Biochemist: The target is a response regulatory domain-containing protein: MVNAKIMIVEDSPTILRNITDLLQNEGYETITAIDGEEALEKAVRENPDLIVLDVILPKKNGFQVCRQLKTSPATQDIKILMMTSKSQDSDRFWGIKQGADDYMTKPYEDQELSENITKLLQ

The starting nanobody, numbered sequentially along its chain, is: QLQLVESGGGLVQAGGSMRLSCAASGFSSIIVMGWHRQAPGKQRELVAKIYSEDTKYDDSVKGRFTISRDNTKNTVYLQMNSLKVEDTAVYYCAAALIEDGEIANYWGQGTQVTVSS

The two are predicted to dock like this:
């Protein structure tokens, strides 16, 4: 059984529920945040192993959250998988420029999400 | 006045043990405390951190170092066992909390740990 703790940062209730259910069914402990400020607070407080981070978020967008997490000693070790609706290669480079460990585009298959998470947690 | 005060560093033989302490004063709440180290010519790197009721360790020290916290004194400890020459570094205490929706980081002055062969 996988022992990792994963935070899901997503402001859509439907998408948030779907990802949460998937990861819980795979044995992960999950925490959730619905905006960028909540994401920062919970990342420090709960210190997840990995964050699934949507780019478009209220208060602080995913790029801002990623940059602050990756520049802070307290959170820079947390793996970050960025989620975006844009499919162009430039969006991947923007995520990596902010320090993200990888990115995915919406829509995605459940298996694709699961495989990327497993890869990052290795 | 917010302060992190380290103690316990010094010279130790390889295979030996050492305990570092970091007392935090002036903080109303600390979310994460931990230890980082910087060897000569290298970047400062995480050693161990303690948050809520859990801990995380760098792979290079796992099984040899133990971080613990005394919540009544707002103090964090690093017990270092089976020390190796490559553990030689300046060890910094760090604390993090949230201020105005952003992460605020605080550092101690650092304490030298030297492991001789």
């Amino acid at each position: 059984m996988v022992n990792a703790k994963i935070m899901i940062v997503e402001d859509s209730p439907t998408i948030l529920r779907n990802i949460t259910d998937l990861l819980q069914n795979e044995g992960y402990e999950t925490i959730t945040a619905i905006d960028g400020e909540e994401a920062l607070e919970k990342a420090v407080r709960e210190n997840p192993d990995l964050i699934v981070l949507d780019v478009i978020l209220p208060k602080k967008n995913g790029f801002q959250v990623c940059r602050q997490l990756k520049t802070s000693p307290a959170t820079q070790d947390i793996k970050i998988l960025m989620m975006t609706s844009k499919s162009q290669d430039s969006d991947r480079f923007w995520g990596i420029k902010q320090g993200a460990d990888d990115y995915m585009t919406k829509p995605y298959e459940d298996q694709e999400l699961s495989e990327n998470i497993t890869k990052l947690l290795q | 006045q917010l302060q992190l005060v380290e103690s316990g560093g010094g010279l130790v033989q390889a295979g030996g043990s050492m305990r570092l302490s970091c007392a935090a004063s002036g903080f109303s709440s600390i979310i994460v405390m931990g230890w980082h180290r910087q060897a000569p010519g290298k970047q400062r790197e995480l050693v161990a951190k303690i948050y809520s009721e859990d801990t995380k360790y760098d792979d290079s020290v796992k099984g040899r170092f133990t971080i613990s916290r005394d919540n009544t004194k707002n103090t964090v400890y690093l017990q270092m066992n089976s020390l190796k020459v490559e553990d030689t570094a300046v060890y910094y205490c760090a604390a993090a909390l949230i201020e105005d929706g952003e992460i605020a980081n605080y550092w101690g002055q650092g304490t030298q740990v030297t492991v001789s062969s």

Structural biologist: All the structures and binding outcomes here are computed rather than measured.

Biochemist: In the binder's CDR3, E102 forms a salt bridge with target K60 and rests against Q68. Does E102Y leave predicted affinity intact?

Structural biologist: Yes, it is about the same. Tyrosine loses the bridge but still meets target Q68, suggesting the charge is dispensable. The starting sequence remains the working design.

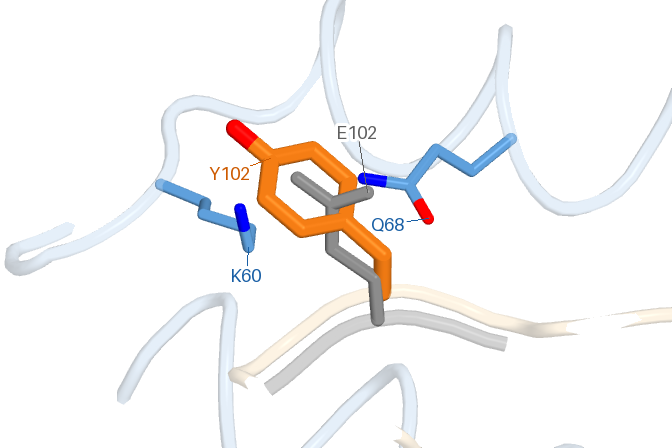
E102Y, with the old side chain gray, the new one orange, and target K60 and Q68 blue. Only one of the repeated predictions is pictured each time, with dashes for its possible hydrogen bonds; some don't hold up in repeat predictions, and the text doesn't count them.

Biochemist: K56 in CDR2 pairs with target D49. What consequence does K56L have for binding?

Structural biologist: Predicted binding weakens. Leucine only grazes target N47, and both the D49 bridge and the one from binder K49 to target D77 disappear. This acidic patch probably needs a positive partner, so K56 stays.

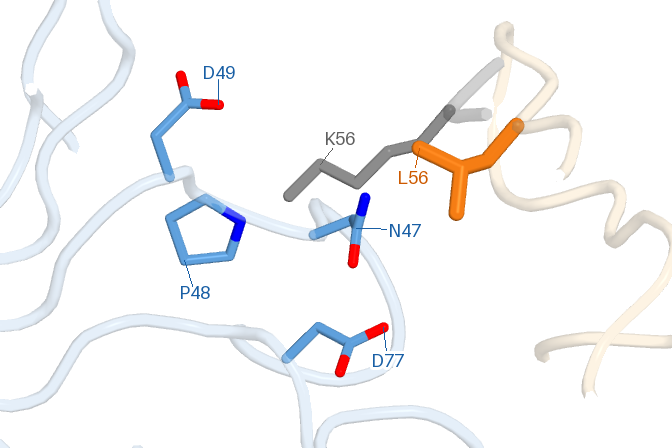
K56L beside target N47, D49 and D77.

Biochemist: I31 in CDR1 touches target V44 and R45. I103 in CDR3 touches target V44 and S72, and its backbone hydrogen-bonds to Q68. Is I31V+I103P better, worse or a tie?

Structural biologist: Far worse in the predictions, with no reliable placement of the binder. Proline lacks an amide hydrogen and may disrupt the backbone bond, but neither substitution is isolated.

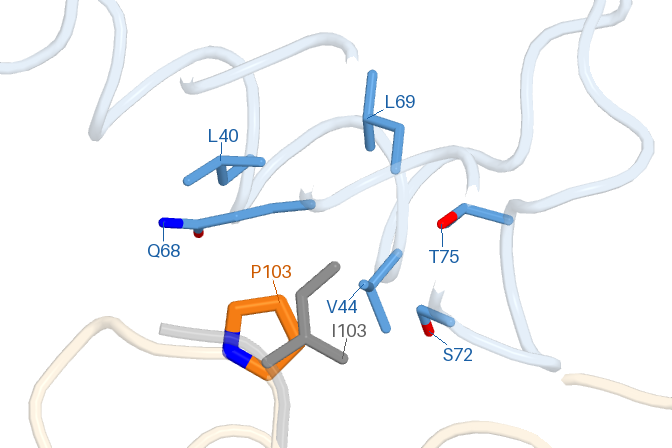
I103P among target V44, Q68, L69 and S72.

Biochemist: Y51 in CDR2 lies against target E46 and N47. Does Y51Q preserve affinity?

Structural biologist: Yes, modelled affinity holds, though the candidate is not adopted. Glutamine still contacts target N47 and hydrogen-bonds to the V44 backbone, perhaps compensating for the missing ring.

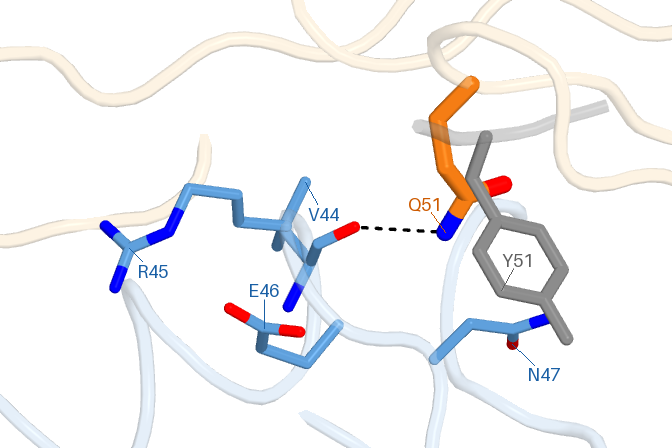
Y51Q near target V44, E46 and N47.

Biochemist: What does I31L do to binding, given that the isoleucine sits against target V44 and R45?

Structural biologist: Predicted binding strengthens, and L31 enters the working design. Leucine keeps only the V44 contact, while binder I103 gains target L69 and binder I98 loses V44. The different branching may let CDR3 settle more favorably.

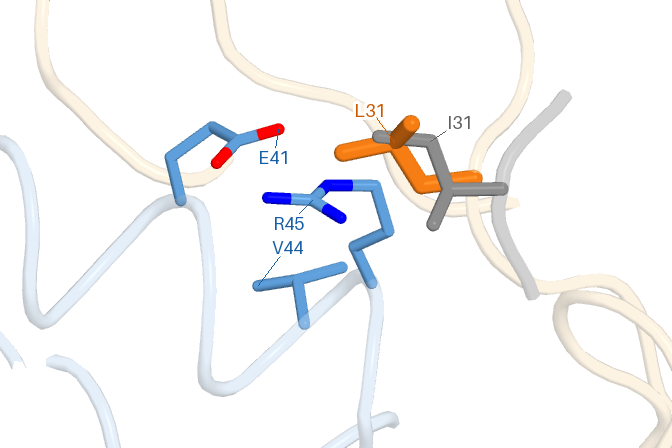
I31L beside target E41, V44 and R45.

Biochemist: Back to binder E102, which contacts target K60 and Q68. How would you tag E102L: better, worse or tie?

Structural biologist: A predicted tie, so E102 stays. Like tyrosine, leucine keeps target Q68 without the salt bridge, again suggesting that the bridge adds little.

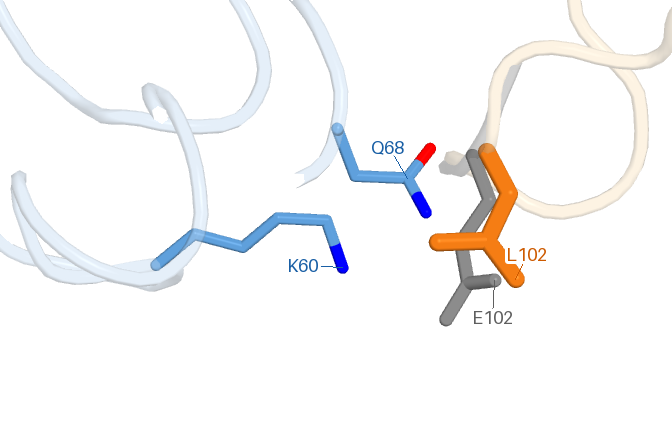
E102L with target K60 and Q68.

Biochemist: I98 in CDR3 leans on target E41. Is affinity intact after I98L?

Structural biologist: No, computed affinity drops. Leucine still reaches E41, but binder I103 loses target L40. Isoleucine's branch near the backbone may help shape the loop.

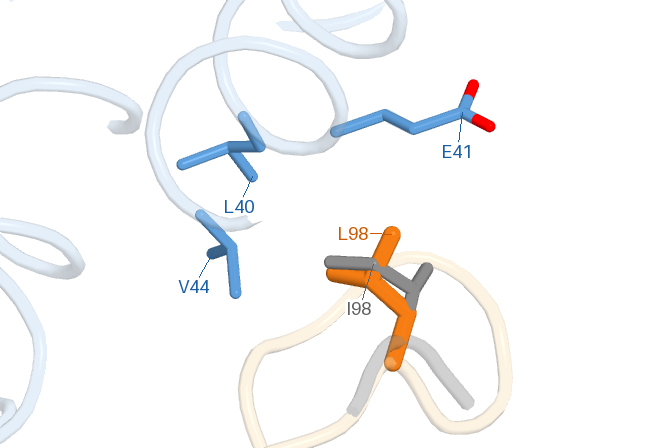
I98L beside target L40, E41 and V44.

Biochemist: G101 in CDR3 just brushes target L40 and K60. How does G101W affect binding?

Structural biologist: It is expected to weaken. Tryptophan reaches target E37, while binder E102 loses its bridge to K60. Since that bridge seems dispensable, added bulk or lost glycine flexibility is the likelier cause.

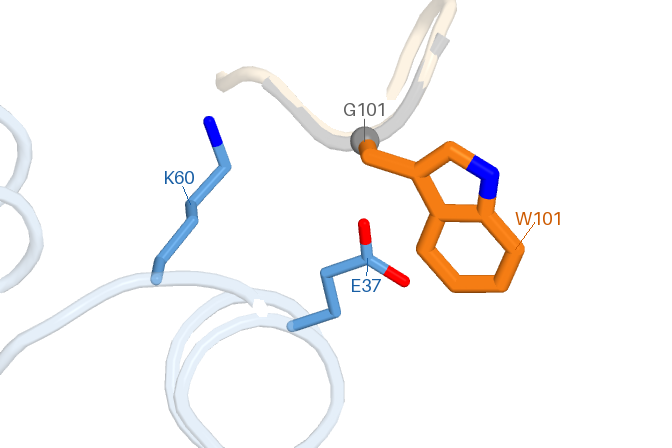
G101W near target E37 and K60.

Biochemist: Binder Y51 contacts target E46 and N47, and binder I98 contacts E41. Is Y51L+I98L better, worse or tied?

Structural biologist: Far worse, by prediction. L51 keeps only N47, and L98 keeps E41. Despite new contacts elsewhere, binder I103 loses its packing against target L40, Q68 and L69. I98L hurts alone, and removing the ring may compound that.

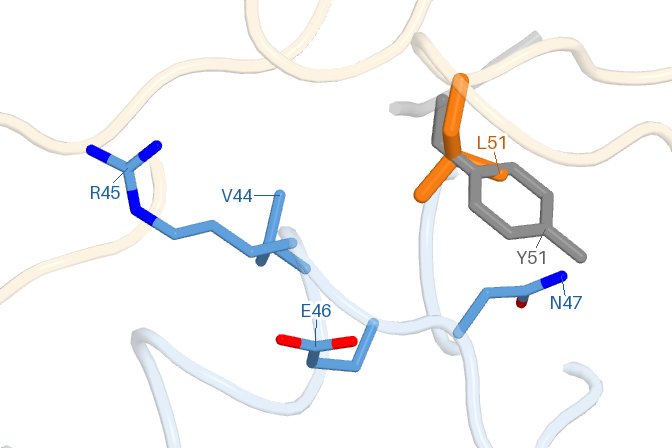
Y51L beside target V44, E46 and N47.

Biochemist: Binder E102 pairs with target K60, while N105 in CDR3 hydrogen-bonds to target S72 and touches P73. Does E102R+N105E leave affinity intact?

Structural biologist: No, predicted affinity falls. E105 retains both partners, but R102 merely skims target Q68, and binder I103 loses its backbone bond there. That loss may outweigh new polar contacts elsewhere, though I cannot assign it to either substitution.

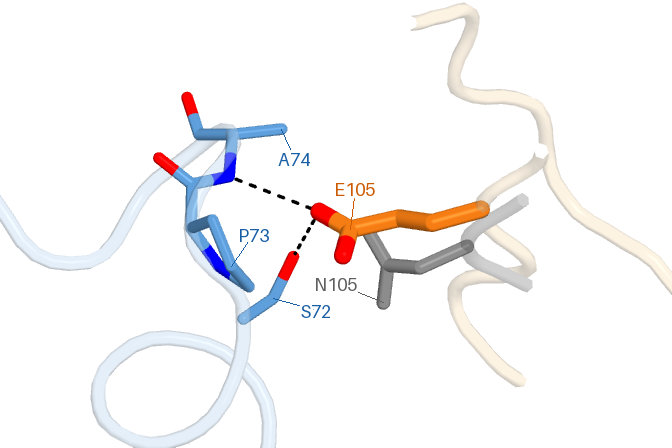
N105E with target S72, P73 and A74.

Biochemist: In CDR2, Y51 rests on target E46 and N47, while E53 has no lasting target contact. What follows for binding from Y51F+E53G?

Structural biologist: Modelled binding becomes stronger, and both join the working design. F51 keeps the same partners, G53 stays out of contact, and binder L31 gains target R45. The hydroxyl appears unnecessary and glycine may relax the loop, but the contacts do not reveal which matters.

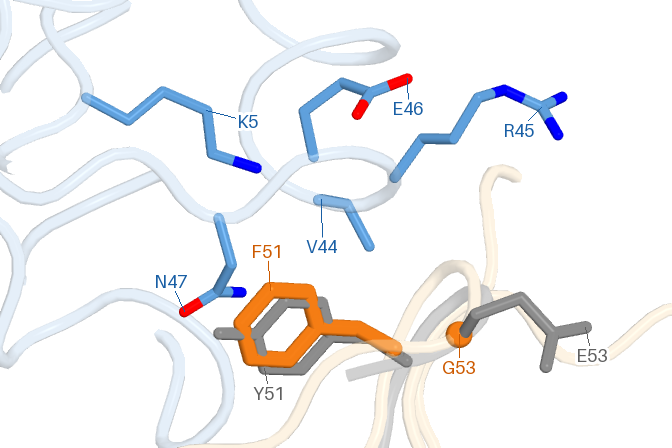
Y51F+E53G near target K5, R45, E46 and N47.

Biochemist: Binder K56 still bridges to target D49. Would you call K56G better, worse or a tie?

Structural biologist: The prediction is far worse. Glycine makes no stable contact, and binder N105 slips off target P73. As with leucine, losing the charge pair is the likely cost.

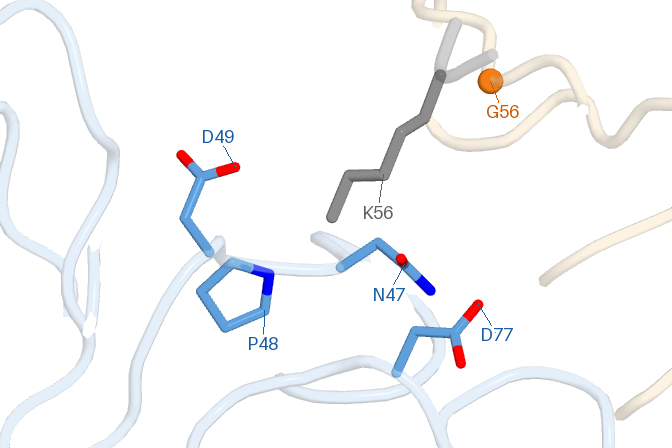
K56G beside target N47, D49 and D77.

Biochemist: A96 in CDR3 lightly touches target V44 and A74. Does affinity hold with A96Y?

Structural biologist: No, predicted affinity drops sharply. Tyrosine reaches target P73 and A74, but binder N105 and V32 lose those respective contacts, and binder L31 loses R45. The ring probably crowds its neighbors out.

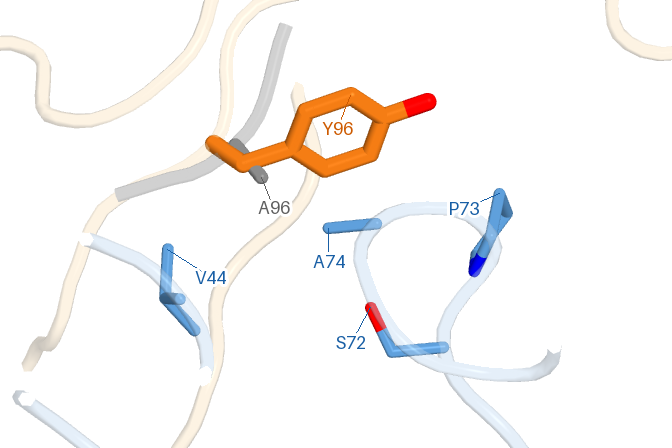
A96Y among target V44, P73 and A74.

Biochemist: V32 in CDR1 contacts target V44 and A74. What consequence does V32W have?

Structural biologist: Computed binding strengthens, so the working design takes W32. It covers target P73 and A74 and hydrogen-bonds to N47 and the A74 backbone. Binder K49 gives up its bonds to target A74 and D77, but the indole's broad surface and the new hydrogen bonds apparently more than compensate.

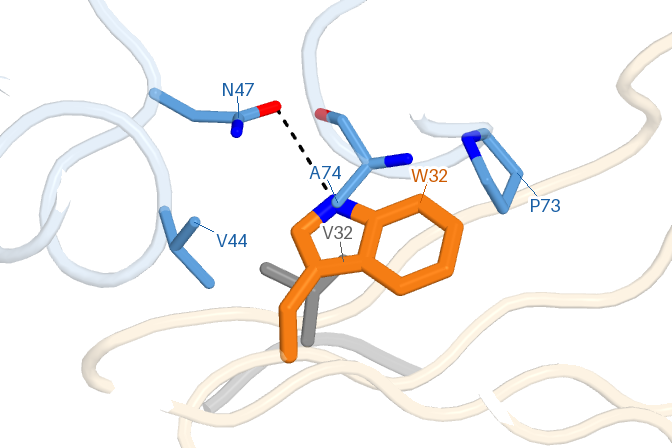
V32W with target V44, N47, P73 and A74.

Biochemist: Binder L31 touches target V44 and R45, and binder F51 touches E46 and N47. Tag the reversion L31I+F51Y: better, worse or tie?

Structural biologist: Worse, as modelled. Both restored residues keep those partners, and binder K49 even regains target D77, so the contacts do not explain it. The result does agree with the earlier preference for L31.

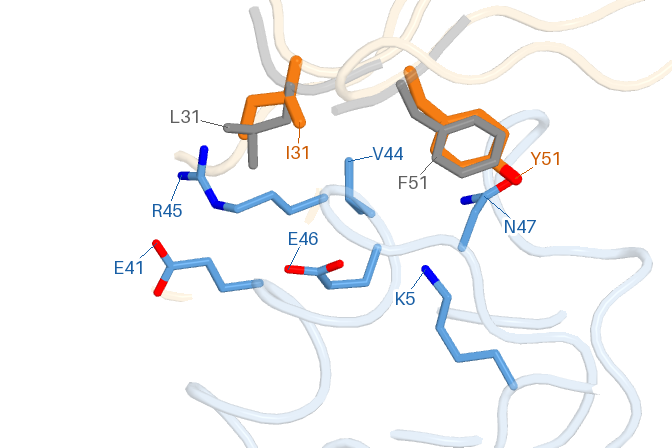
L31I+F51Y beside target V44, R45, E46 and N47.

Biochemist: Binder L31 lies on target V44 and R45, while binder G101 grazes E37, L40 and K60. Does L31R+G101E preserve affinity?

Structural biologist: No, this candidate is predicted to be far worse, with no trustworthy bound arrangement. Arginine might repel target R45, and glutamate might strain the loop or repel target E37, but their effects cannot be separated.

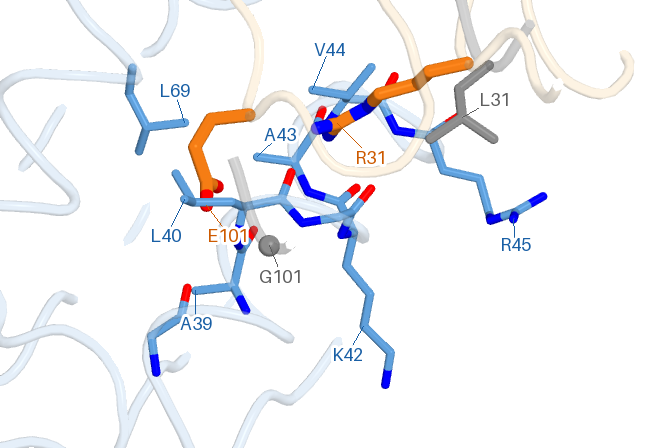
L31R+G101E laid onto the earlier design's pose, near target L40, E41, V44 and R45.

Biochemist: With binder L31 on target V44 and R45, and binder A96 brushing V44 and A74, what does L31K+A96F do to binding?

Structural biologist: Predicted binding becomes much weaker. K31 finds no steady partner. F96 meets target P73 and A74, while binder W32 and N105 both lose P73. This resembles the apparent crowding with A96Y, although either substitution could contribute.

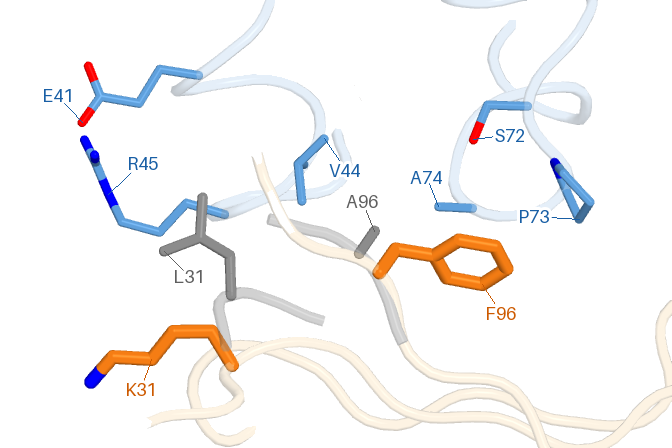
L31K+A96F among target V44, R45, P73 and A74.

Biochemist: Which design comes out best overall?

Structural biologist: The one carrying I31L+V32W+Y51F+E53G, predicted to be far better than the start and to have a confidently modelled interface: QLQLVESGGGLVQAGGSMRLSCAASGFSSILWMGWHRQAPGKQRELVAKIFSGDTKYDDSVKGRFTISRDNTKNTVYLQMNSLKVEDTAVYYCAAALIEDGEIANYWGQGTQVTVSS

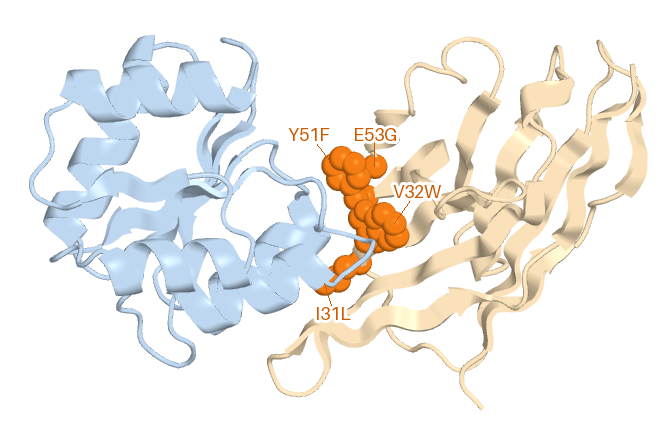
The final complex, with the target pale blue, the binder pale orange and the substituted side chains as orange spheres.

Biochemist: What does this target want from a binder?

Structural biologist: The predictions favor closely fitted hydrophobic side chains supported by a few polar contacts. In CDR1, that means leucine at 31 against target V44 and R45, and tryptophan at 32 spanning N47, P73 and A74.

In CDR2, they favor lysine at 56 opposite target D49, with binder K49 bonding to target N47. Phenylalanine at 51 does well together with glycine at 53, though glutamine at 51 matches the original tyrosine.

In CDR3, they favor isoleucine at 98 against target L40 and E41. Binder I103 sits among target L40, V44, Q68, L69 and S72, and several poorer candidates lose some of its contacts. Binder N105 bonds to target S72 and joins framework W107 on target P73. Position 102 is more forgiving, accepting glutamate, tyrosine or leucine.

The predictions argue against removing binder K56 or putting large rings at 96 or 101, where new contacts come at the expense of existing ones. Positive charge at 31 and proline at 103 also look risky, though both appear only alongside other substitutions.